# A nanobody interface with UPF0301 protein azo3459

The starting design is a 119-residue nanobody that sets all three of its CDR loops against the target, UPF0301 protein azo3459 from Azoarcus sp.

Target sequence: MDTGSANLTHHFLIAMPNMADPHFARTLTYIAEHSDQGALGLIINRPLDMTLETLFERVELPLEADGFAGQPVYFGGPVQTDRGFVLHRPAGDWHSTLRVNDDIALTSSRDILQSIGSSGEPQEVLISLGYAGWTAGQLEDELAQNAWLTVPADLGIIFDLPPEERLVAAMQKLGVDFAKLSEVAGHA

Starting design: QVQLQESGGGLVQAGGSLRLSCAASGYPFFLYRMGWYRQAPGKEREFVAAIFFLSSTYYADSVKGRFTISRDNAKNTVYLQMNSLKPEDTAVYYCAAEDYGFFKSTTYWGQGTQVTVSS

A model of the two together, with the target as the first chain:
Amino acid sequence: MDTGSANLTHHFLIAMPNMADPHFARTLTYIAEHSDQGALGLIINRPLDMTLETLFERVELPLEADGFAGQPVYFGGPVQTDRGFVLHRPAGDWHSTLRVNDDIALTSSRDILQSIGSSGEPQEVLISLGYAGWTAGQLEDELAQNAWLTVPADLGIIFDLPPEERLVAAMQKLGVDFAKLSEVAGHA
Amino acid sequence: QVQLQESGGGLVQAGGSLRLSCAASGYPFFLYRMGWYRQAPGKEREFVAAIFFLSSTYYADSVKGRFTISRDNAKNTVYLQMNSLKPEDTAVYYCAAEDYGFFKSTTYWGQGTQVTVSS
């Protein structure tokens, strides 16, 4: 009675050393939605040279709230890099909001930027351009080929750590040393 | 350019069912908010249902439990399954593709399909 289907919504994907796609080498990806139609994720450890100040200038919105201006915009993945996404806490509801659970949501509509810029809400954000996409069955096939490790997401890793610490922190939750994974793969 | 084509409307008795389809062509919208709206004569267009991202759905209170929105991303098609139809559901039903991105905000509309529910 094994149901082998895992729902990876609200999980991290850790790219394994055998990852062939250079967009995902050494990445930590947050899965915002996983279903029989595919999956949608954001890379959370690849900052761009763009800051929120520059993004707000380009979208022609004021950034009056304190504490955001120096934050980077992230490379969320290779798909539609001209589209922006906000991963945020608290969840809230904006025009195009996917509520992942009671604590975290993904919003792709401009109205959230207006709120961030004026009132500073939602309080905790990770803003990206582009996303990672999987067609139906694709993520499951990649898991079967050992392309990814998975771990339940940790909001502290997303919102409280600098990007360069996030991958190691996710691996530590599994009790896994990335260098040791490379040695084990070669040993087998 | 996005083009939306509705089909599946018609005449049905109260308590019956219909399935509407909306075929999208042009730039793929499967990750955007796709919606159904309706307009009865002399009334403003009102929201019915939306599907967002892969599987997140939203419904107007008047249709919850009776209508189901779904999508088939391989066919670029959105569906509205309408069960337990009432005369009050009589309207022209419109498919919408709502692109409310950071840099622009645009809604694309289909031409509509008539649904008539007889007593």

Numbering runs sequentially along each chain, and target residues are always labelled as such. In CDR1, L31 rests on target Y131. In CDR2, F53 lies on a hydrophobic patch, while L54 and S55 hydrogen-bond to target E33. In CDR3, D99 forms a salt bridge with target R83, and F102 fills a pocket lined by target L55, F85, V86, L113 and I127. All structures and binding outcomes here are computed, not measured.

## Round 1: F30Y, L54A, G101S

F30 grazes target Y131, L54 lies against target E33, G38 and A39, and G101 makes little contact. Were the binder to take on these changes, predicted binding would stay about the same, so the starting design stands. Y30 hydrogen-bonds to target E33 and S101 to the backbone of target R110, but losses elsewhere may offset these gains.

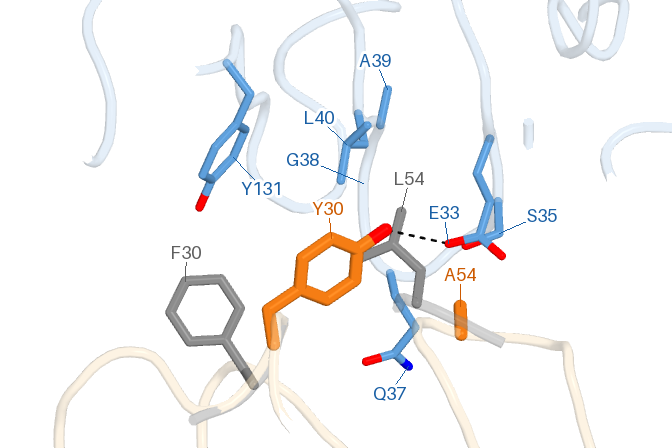
L54A and F30Y near target E33, L40 and Y131, with old side chains gray, new ones orange and target residues blue. Only one of the repeated predictions is pictured each time, with dashes for its possible hydrogen bonds; the description keeps to bonds found in a majority of the models.

## Round 2: S55Y, Y58L, F102W

S55 bonds to target E33, Y58 bonds to the backbone of target T97, and F102 occupies the pocket. Under these changes, predicted affinity goes down. W102 still fits, but Y55 and L58 give up their predecessors' hydrogen bonds, a plausible cost.

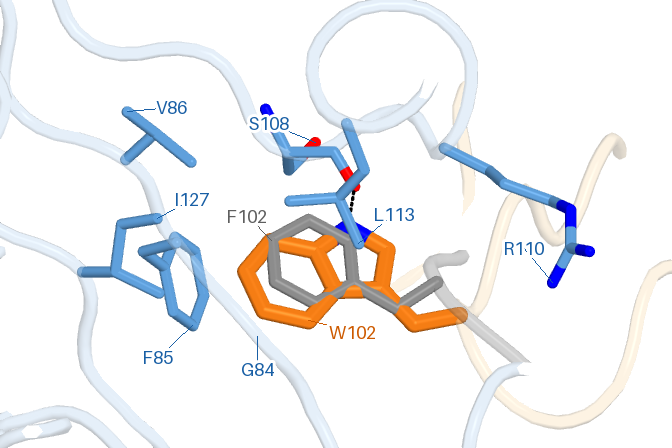
F102W among target F85, V86, L113 and I127.

## Round 3: F53L, S55T, T106S

F53 touches target L40, F85, L98 and L106, S55 bonds to target E33, and T106 has no lasting contact. Compared with the running best, this variant is predicted to bind better and is carried forward. L53 retains target L40 and L98. T55 keeps both hydrogen bonds and adds packing, perhaps through its extra methyl group, while S56 gains contacts with target T97 and L98.

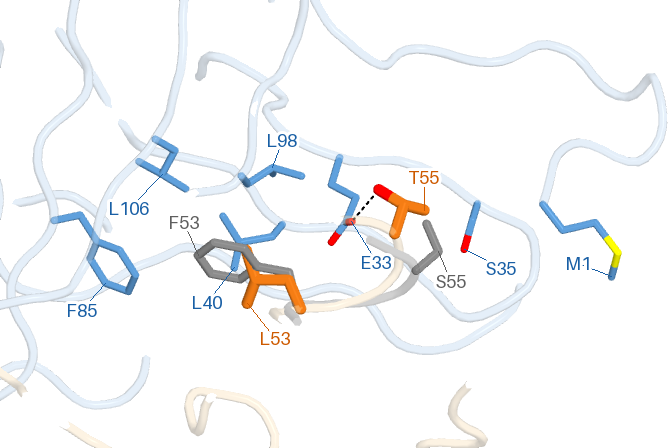
F53L and S55T near target E33, L40 and L98.

## Round 4: F30Y, Y58K, Y100K

F30 now rests on target L40 and Y131, Y58 has no stable partner, and Y100 lies against target H95. The changes improve predicted affinity and are kept. Y30 hydrogen-bonds to target E33, K58 forms a salt bridge with target D93, and K100 preserves the old contacts. Either new polar pairing could contribute.

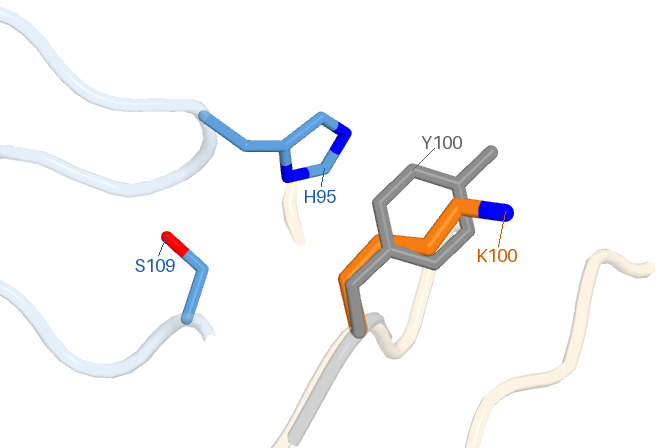
Y100K beside target H95 and S109.

## Round 5: L53N, D99W

L53 touches target L40 and L98, and D99 pairs with target R83. Adopting both changes would bring a large predicted loss of binding. N53 leaves the hydrophobic patch for the backbone of target T97, and W99 lies against target R83 without a complementary charge. Both losses probably matter.

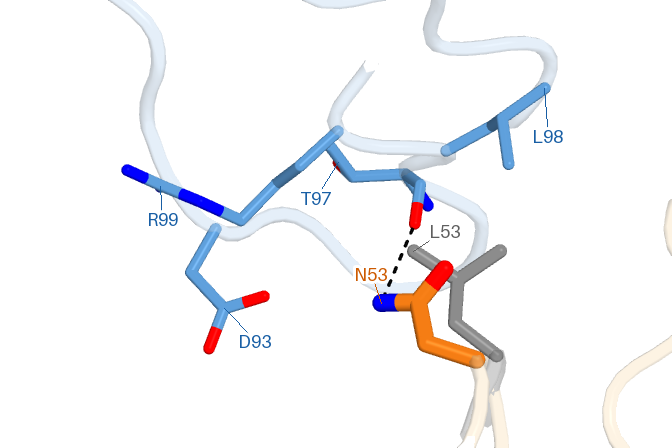
L53N near target T97 and L98, with the old binder laid onto the new pose.

## Round 6: L54A, K100Y, S106K

L54 touches target E33 and Q37, K100 touches target H95, and S106 has no regular partner. With these changes, computed affinity holds steady, and none is kept. A54 and Y100 preserve the backbone bonds to target E33 and R110, which may explain the tolerance. K106 stays unengaged.

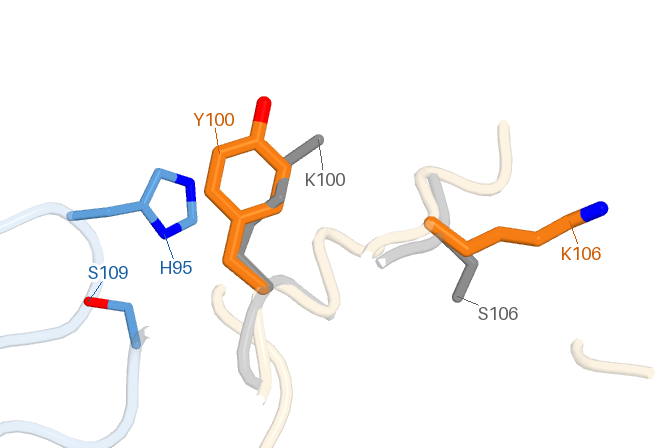
K100Y and S106K, with target H95 and S109.

## Round 7: Y30F, L31N, F102W

Y30 bonds to target E33, L31 sits against target R83, F85 and Y131, and F102 fills the pocket. Set against the running best, the variant is predicted to bind worse. F30 loses the hydrogen bond, N31 retains only target F85, and W102 reaches target L129 while F103 loses contacts. Thinner CDR1 packing or crowding by tryptophan could be responsible.

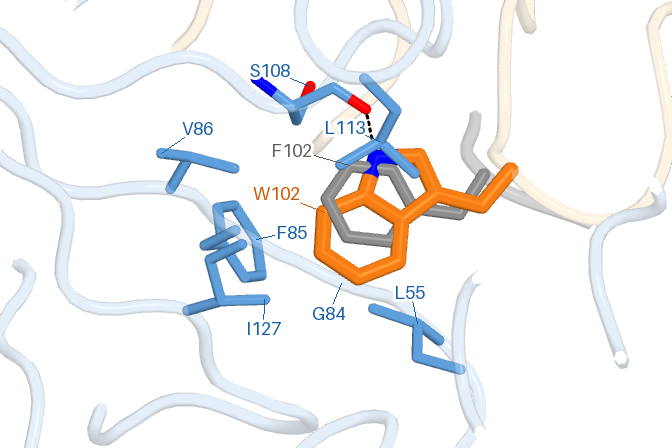
F102W among target L55, F85, V86 and L113.

## Round 8: R33I, F52Y, K100G

R33 and K100 both touch target H95, and F52 lies along target S96 to L98. These changes sharply weaken modelled affinity. Y52 gains hydrogen bonds, but I33 loses the bond to target H95, and G100 loses its packing and its bond to target R110. Glycine may leave CDR3 too flexible.

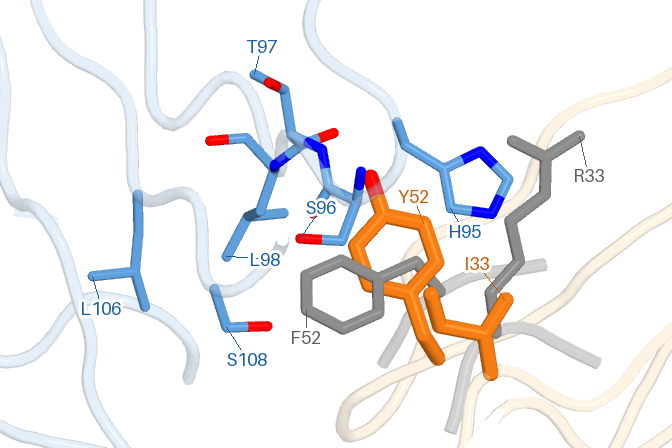
F52Y and R33I along target H95, S96, T97 and L98.

## Round 9: P28N, L54A

P28 has no lasting contact, and L54 touches target E33 and Q37. Taking on this pair gives a slight predicted improvement, and it becomes the running best. N28 stays unengaged, A54 keeps the backbone bond to target E33, and Y30 trades its hydrogen bond for packing against target Y131. The contacts do not clearly explain the gain.

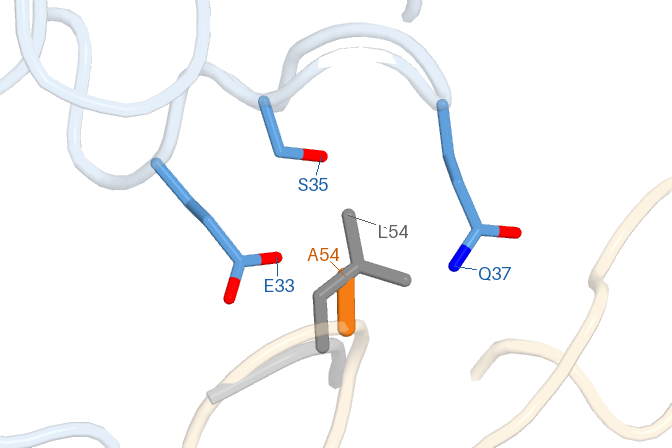
L54A near target E33, S35 and Q37.

## Round 10: N28P, Y32A

Neither N28 nor Y32 touches the target consistently. Under these changes, predicted affinity is about level, and the running best stands. P28 only brushes target Q80 and A32 finds no partner, suggesting that both positions are peripheral.

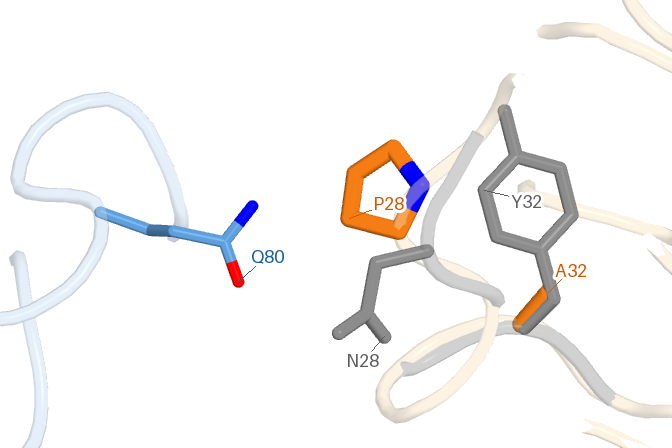
N28P and Y32A, with target Q80.

## Round 11: A54R, T55K, K100H

A54 and T55 bond to target E33, and K100 touches target H95. The variant's computed binding is worse than that of the running best. R54 gains a salt bridge with target E33 and H100 keeps the existing contacts, but K55 loses both of threonine's hydrogen bonds, which probably outweighs the new charge pair.

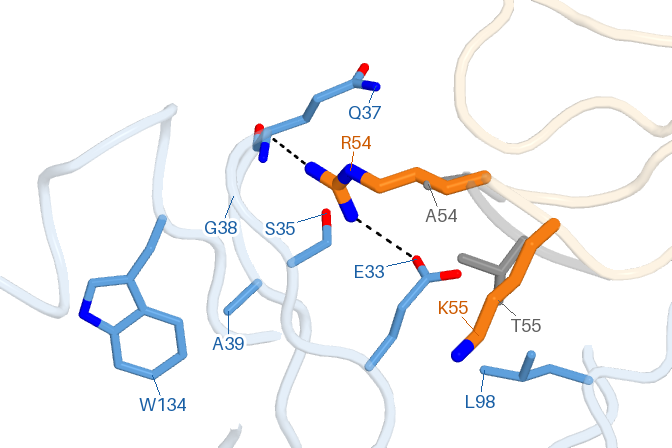
A54R and T55K near target E33, Q37 and G38.

## Round 12: L31Q, A54Y, D99Q

L31 rests on target R83, F85 and Y131, A54 bonds to target E33, and D99 pairs with target R83. The changes greatly reduce predicted affinity. Q31, Y54 and Q99 hydrogen-bond to target Q80, Q37 and R83, respectively. These bonds seem a poor exchange for the salt bridge and leucine's packing against aromatic rings.

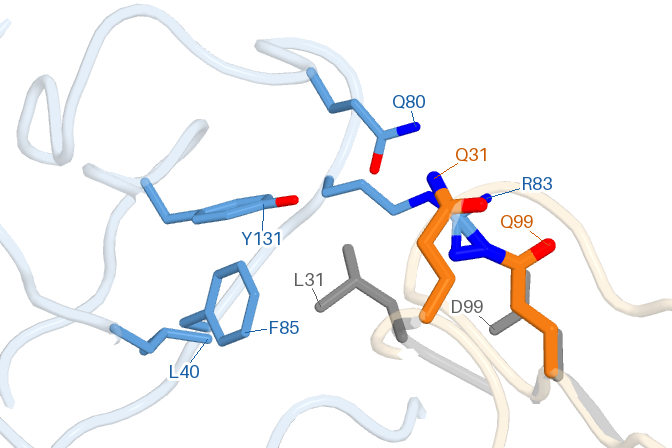
L31Q and D99Q near target Q80, R83 and F85.

## Round 13: L31G, T55S, K100Y

L31 covers target R83, F85 and Y131, T55 holds target E33, and K100 touches target H95. Were these changes made, a loss of binding would be expected. Y100 broadens its contacts, but G31 offers only a backbone bond to target R83, and S55 bonds without packing. The lost nonpolar contact is a likely cause.

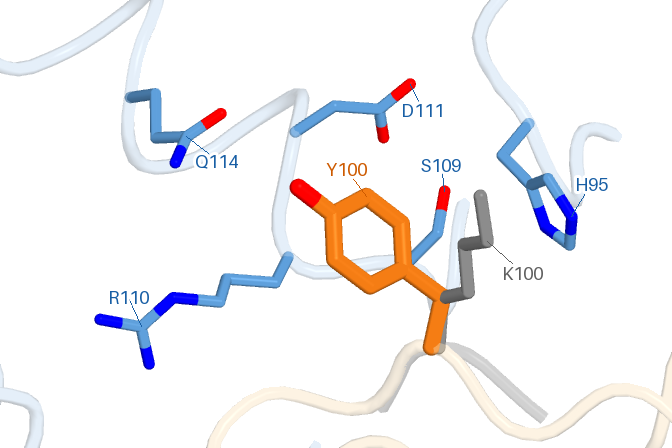
K100Y near target H95, S109, R110 and D111.

## Round 14: Y32A, K100L, S105D

Y32 and S105 lack stable contacts, while K100 touches target H95 and bonds to the backbone of target R110. Under these changes, predicted affinity rises slightly, and all three are carried forward. L100 makes the same contacts as lysine, and A32 and D105 remain unengaged, so the contacts leave the gain unexplained.

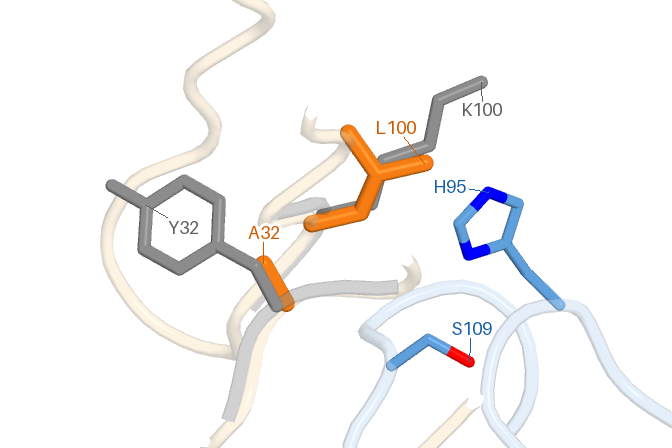
K100L and Y32A, with target H95 and S109.

## Round 15: A54N, T55N, K58H

A54 and T55 hold target E33, and K58 pairs with target D93. Against the running best, this variant is predicted to bind far worse. N54 moves to target L98 and R99, N55 disengages, and H58 replaces the salt bridge with a hydrogen bond. L53 also leaves its patch, suggesting that CDR2 has slipped.

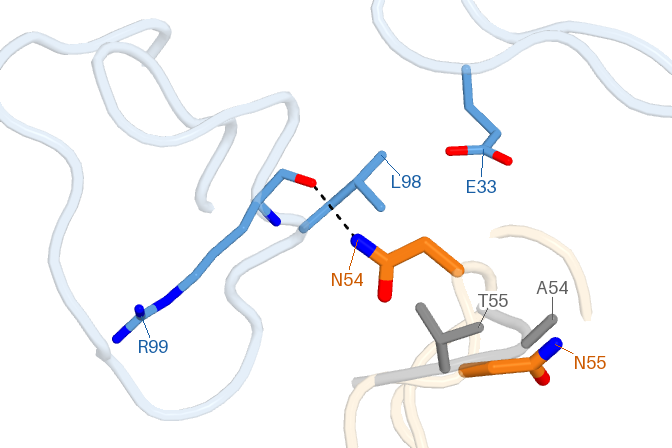
A54N and T55N with target E33, L98 and R99, the old binder laid onto the new pose.

## Round 16: L31F, T55S, F102W

L31 lies on target R83, F85 and Y131, T55 on target E33, and F102 in the pocket. These changes weaken computed affinity. F31 adds target L40, S55 loses its packing, and W102 bonds to the backbone of target S108. Y30 and R33 lose contacts, so the larger rings may unsettle the fit.

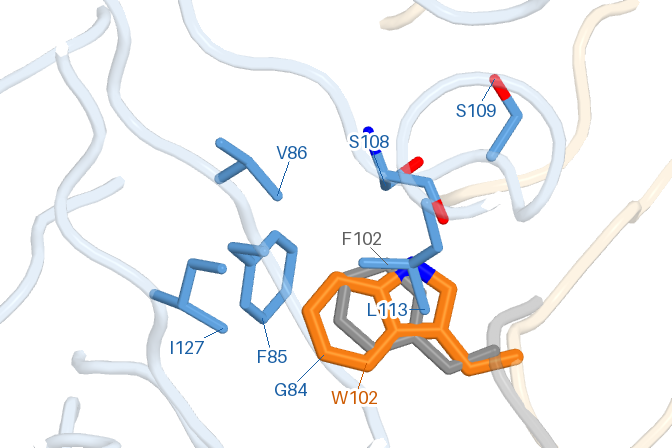
F102W among target F85, V86, S108 and L113.

## Round 17: L31D, K58Q, G101L

L31 touches target R83, F85 and Y131, K58 pairs with target D93, and G101 only skims the surface. Making these changes would cause a large predicted loss. D31 gains a salt bridge with target R83 but leaves target F85, Q58 loses its salt bridge, and L101 presses on target D82 and R83. Any of the three could contribute.

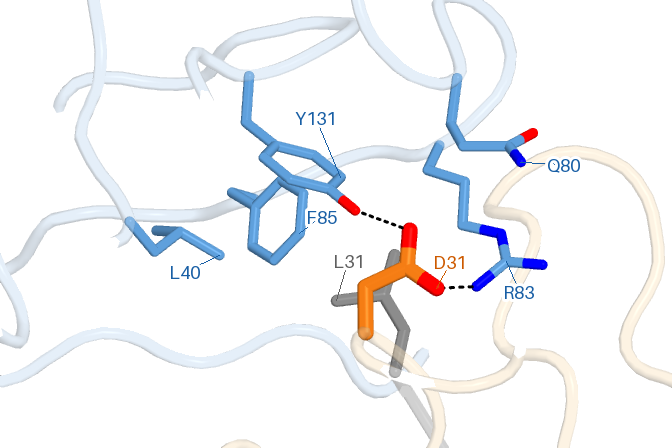
L31D near target R83, F85 and Y131.

## Round 18: Y27W, L53H, A54H

Y27 grazes target R83, L53 touches target L40 and L98, and A54 bonds to target E33. With these changes, predicted affinity falls steeply. W27 remains marginal, and the histidines hydrogen-bond to target E33 and S35. However, positions 54 and 55 lose their backbone bonds to target E33, which likely loosens CDR2.

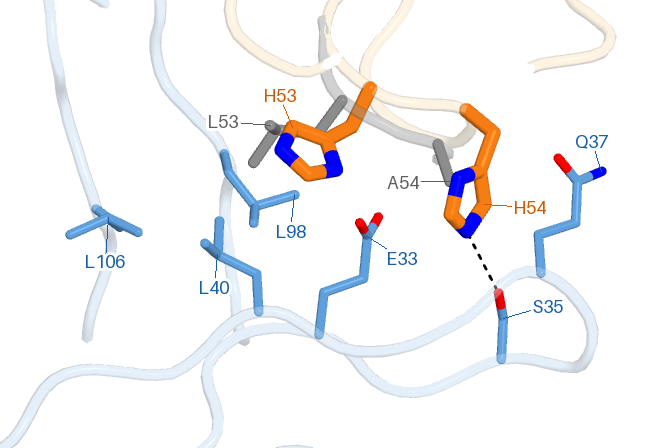
L53H and A54H near target E33, S35, L40 and L98.

## Round 19: N28P, L31N, T55S

N28 has no regular partner, L31 rests on target R83, F85 and Y131, and T55 holds target E33. This variant's predicted binding is worse than that of the running best. P28 touches target Q80, and N31 hydrogen-bonds to target Q80, R83 and Y131. Packing thins at positions 30, 31, 53 and 55, and the added bonds apparently fail to compensate.

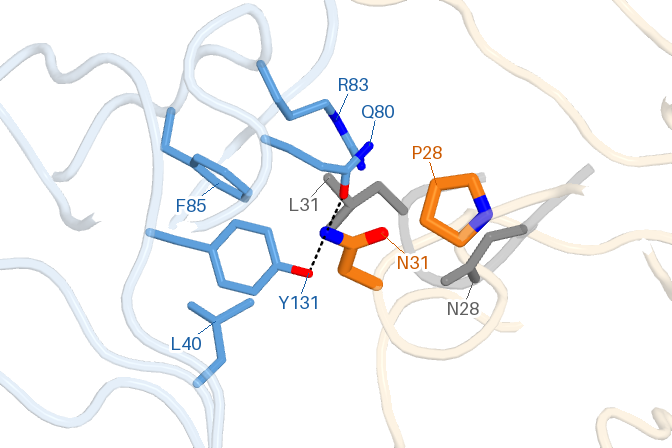
L31N and N28P near target Q80, R83 and Y131.

## The final design: P28N, F30Y, Y32A, F53L, L54A, S55T, Y58K, Y100L, S105D, T106S

The overall best is the round 14 design, which accumulates the changes from rounds 3, 4, 9 and 14. It is predicted to bind far better than the start, and its interface is modelled with confidence.

Final design: QVQLQESGGGLVQAGGSLRLSCAASGYNFYLARMGWYRQAPGKEREFVAAIFLATSTKYADSVKGRFTISRDNAKNTVYLQMNSLKPEDTAVYYCAAEDLGFFKDSTYWGQGTQVTVSS

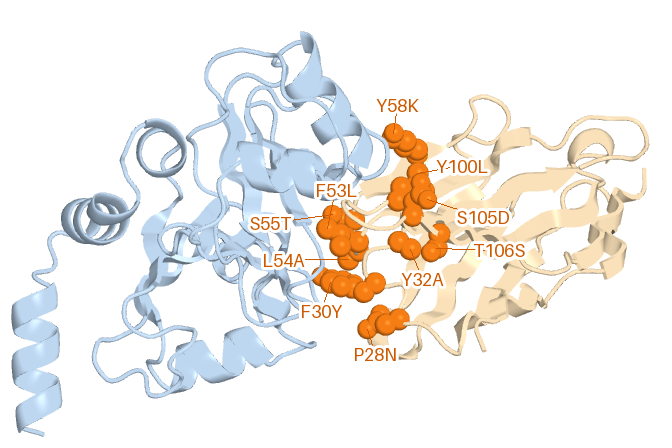
The final complex, with the target pale blue, the binder pale orange and side chains that differ from the start as orange spheres.

## What this target wants from a binder

Because the changes come in groups, preferences at single positions are inferences. The predictions favor moderately sized hydrophobic side chains at three sites: L31 against target F85 and Y131, L53 against target L40 and L98, and F102 in the pocket around target V86 and L113. They also favor a few specific polar links: A54 and T55 holding target E33, K58 opposite target D93, and D99 opposite target R83.

Positions 28, 32 and 106 appear tolerant. Position 100 keeps its backbone bond to target R110 with every residue tried except glycine.

The predictions disfavor variants with polar residues at 31 or 53, glycine at 31 or 100, phenylalanine at 31 or tryptophan at 102, as well as those that give up either salt bridge or the hydrogen bonds at 55. Overall, they favor preserving these anchors over trading them for new hydrogen bonds.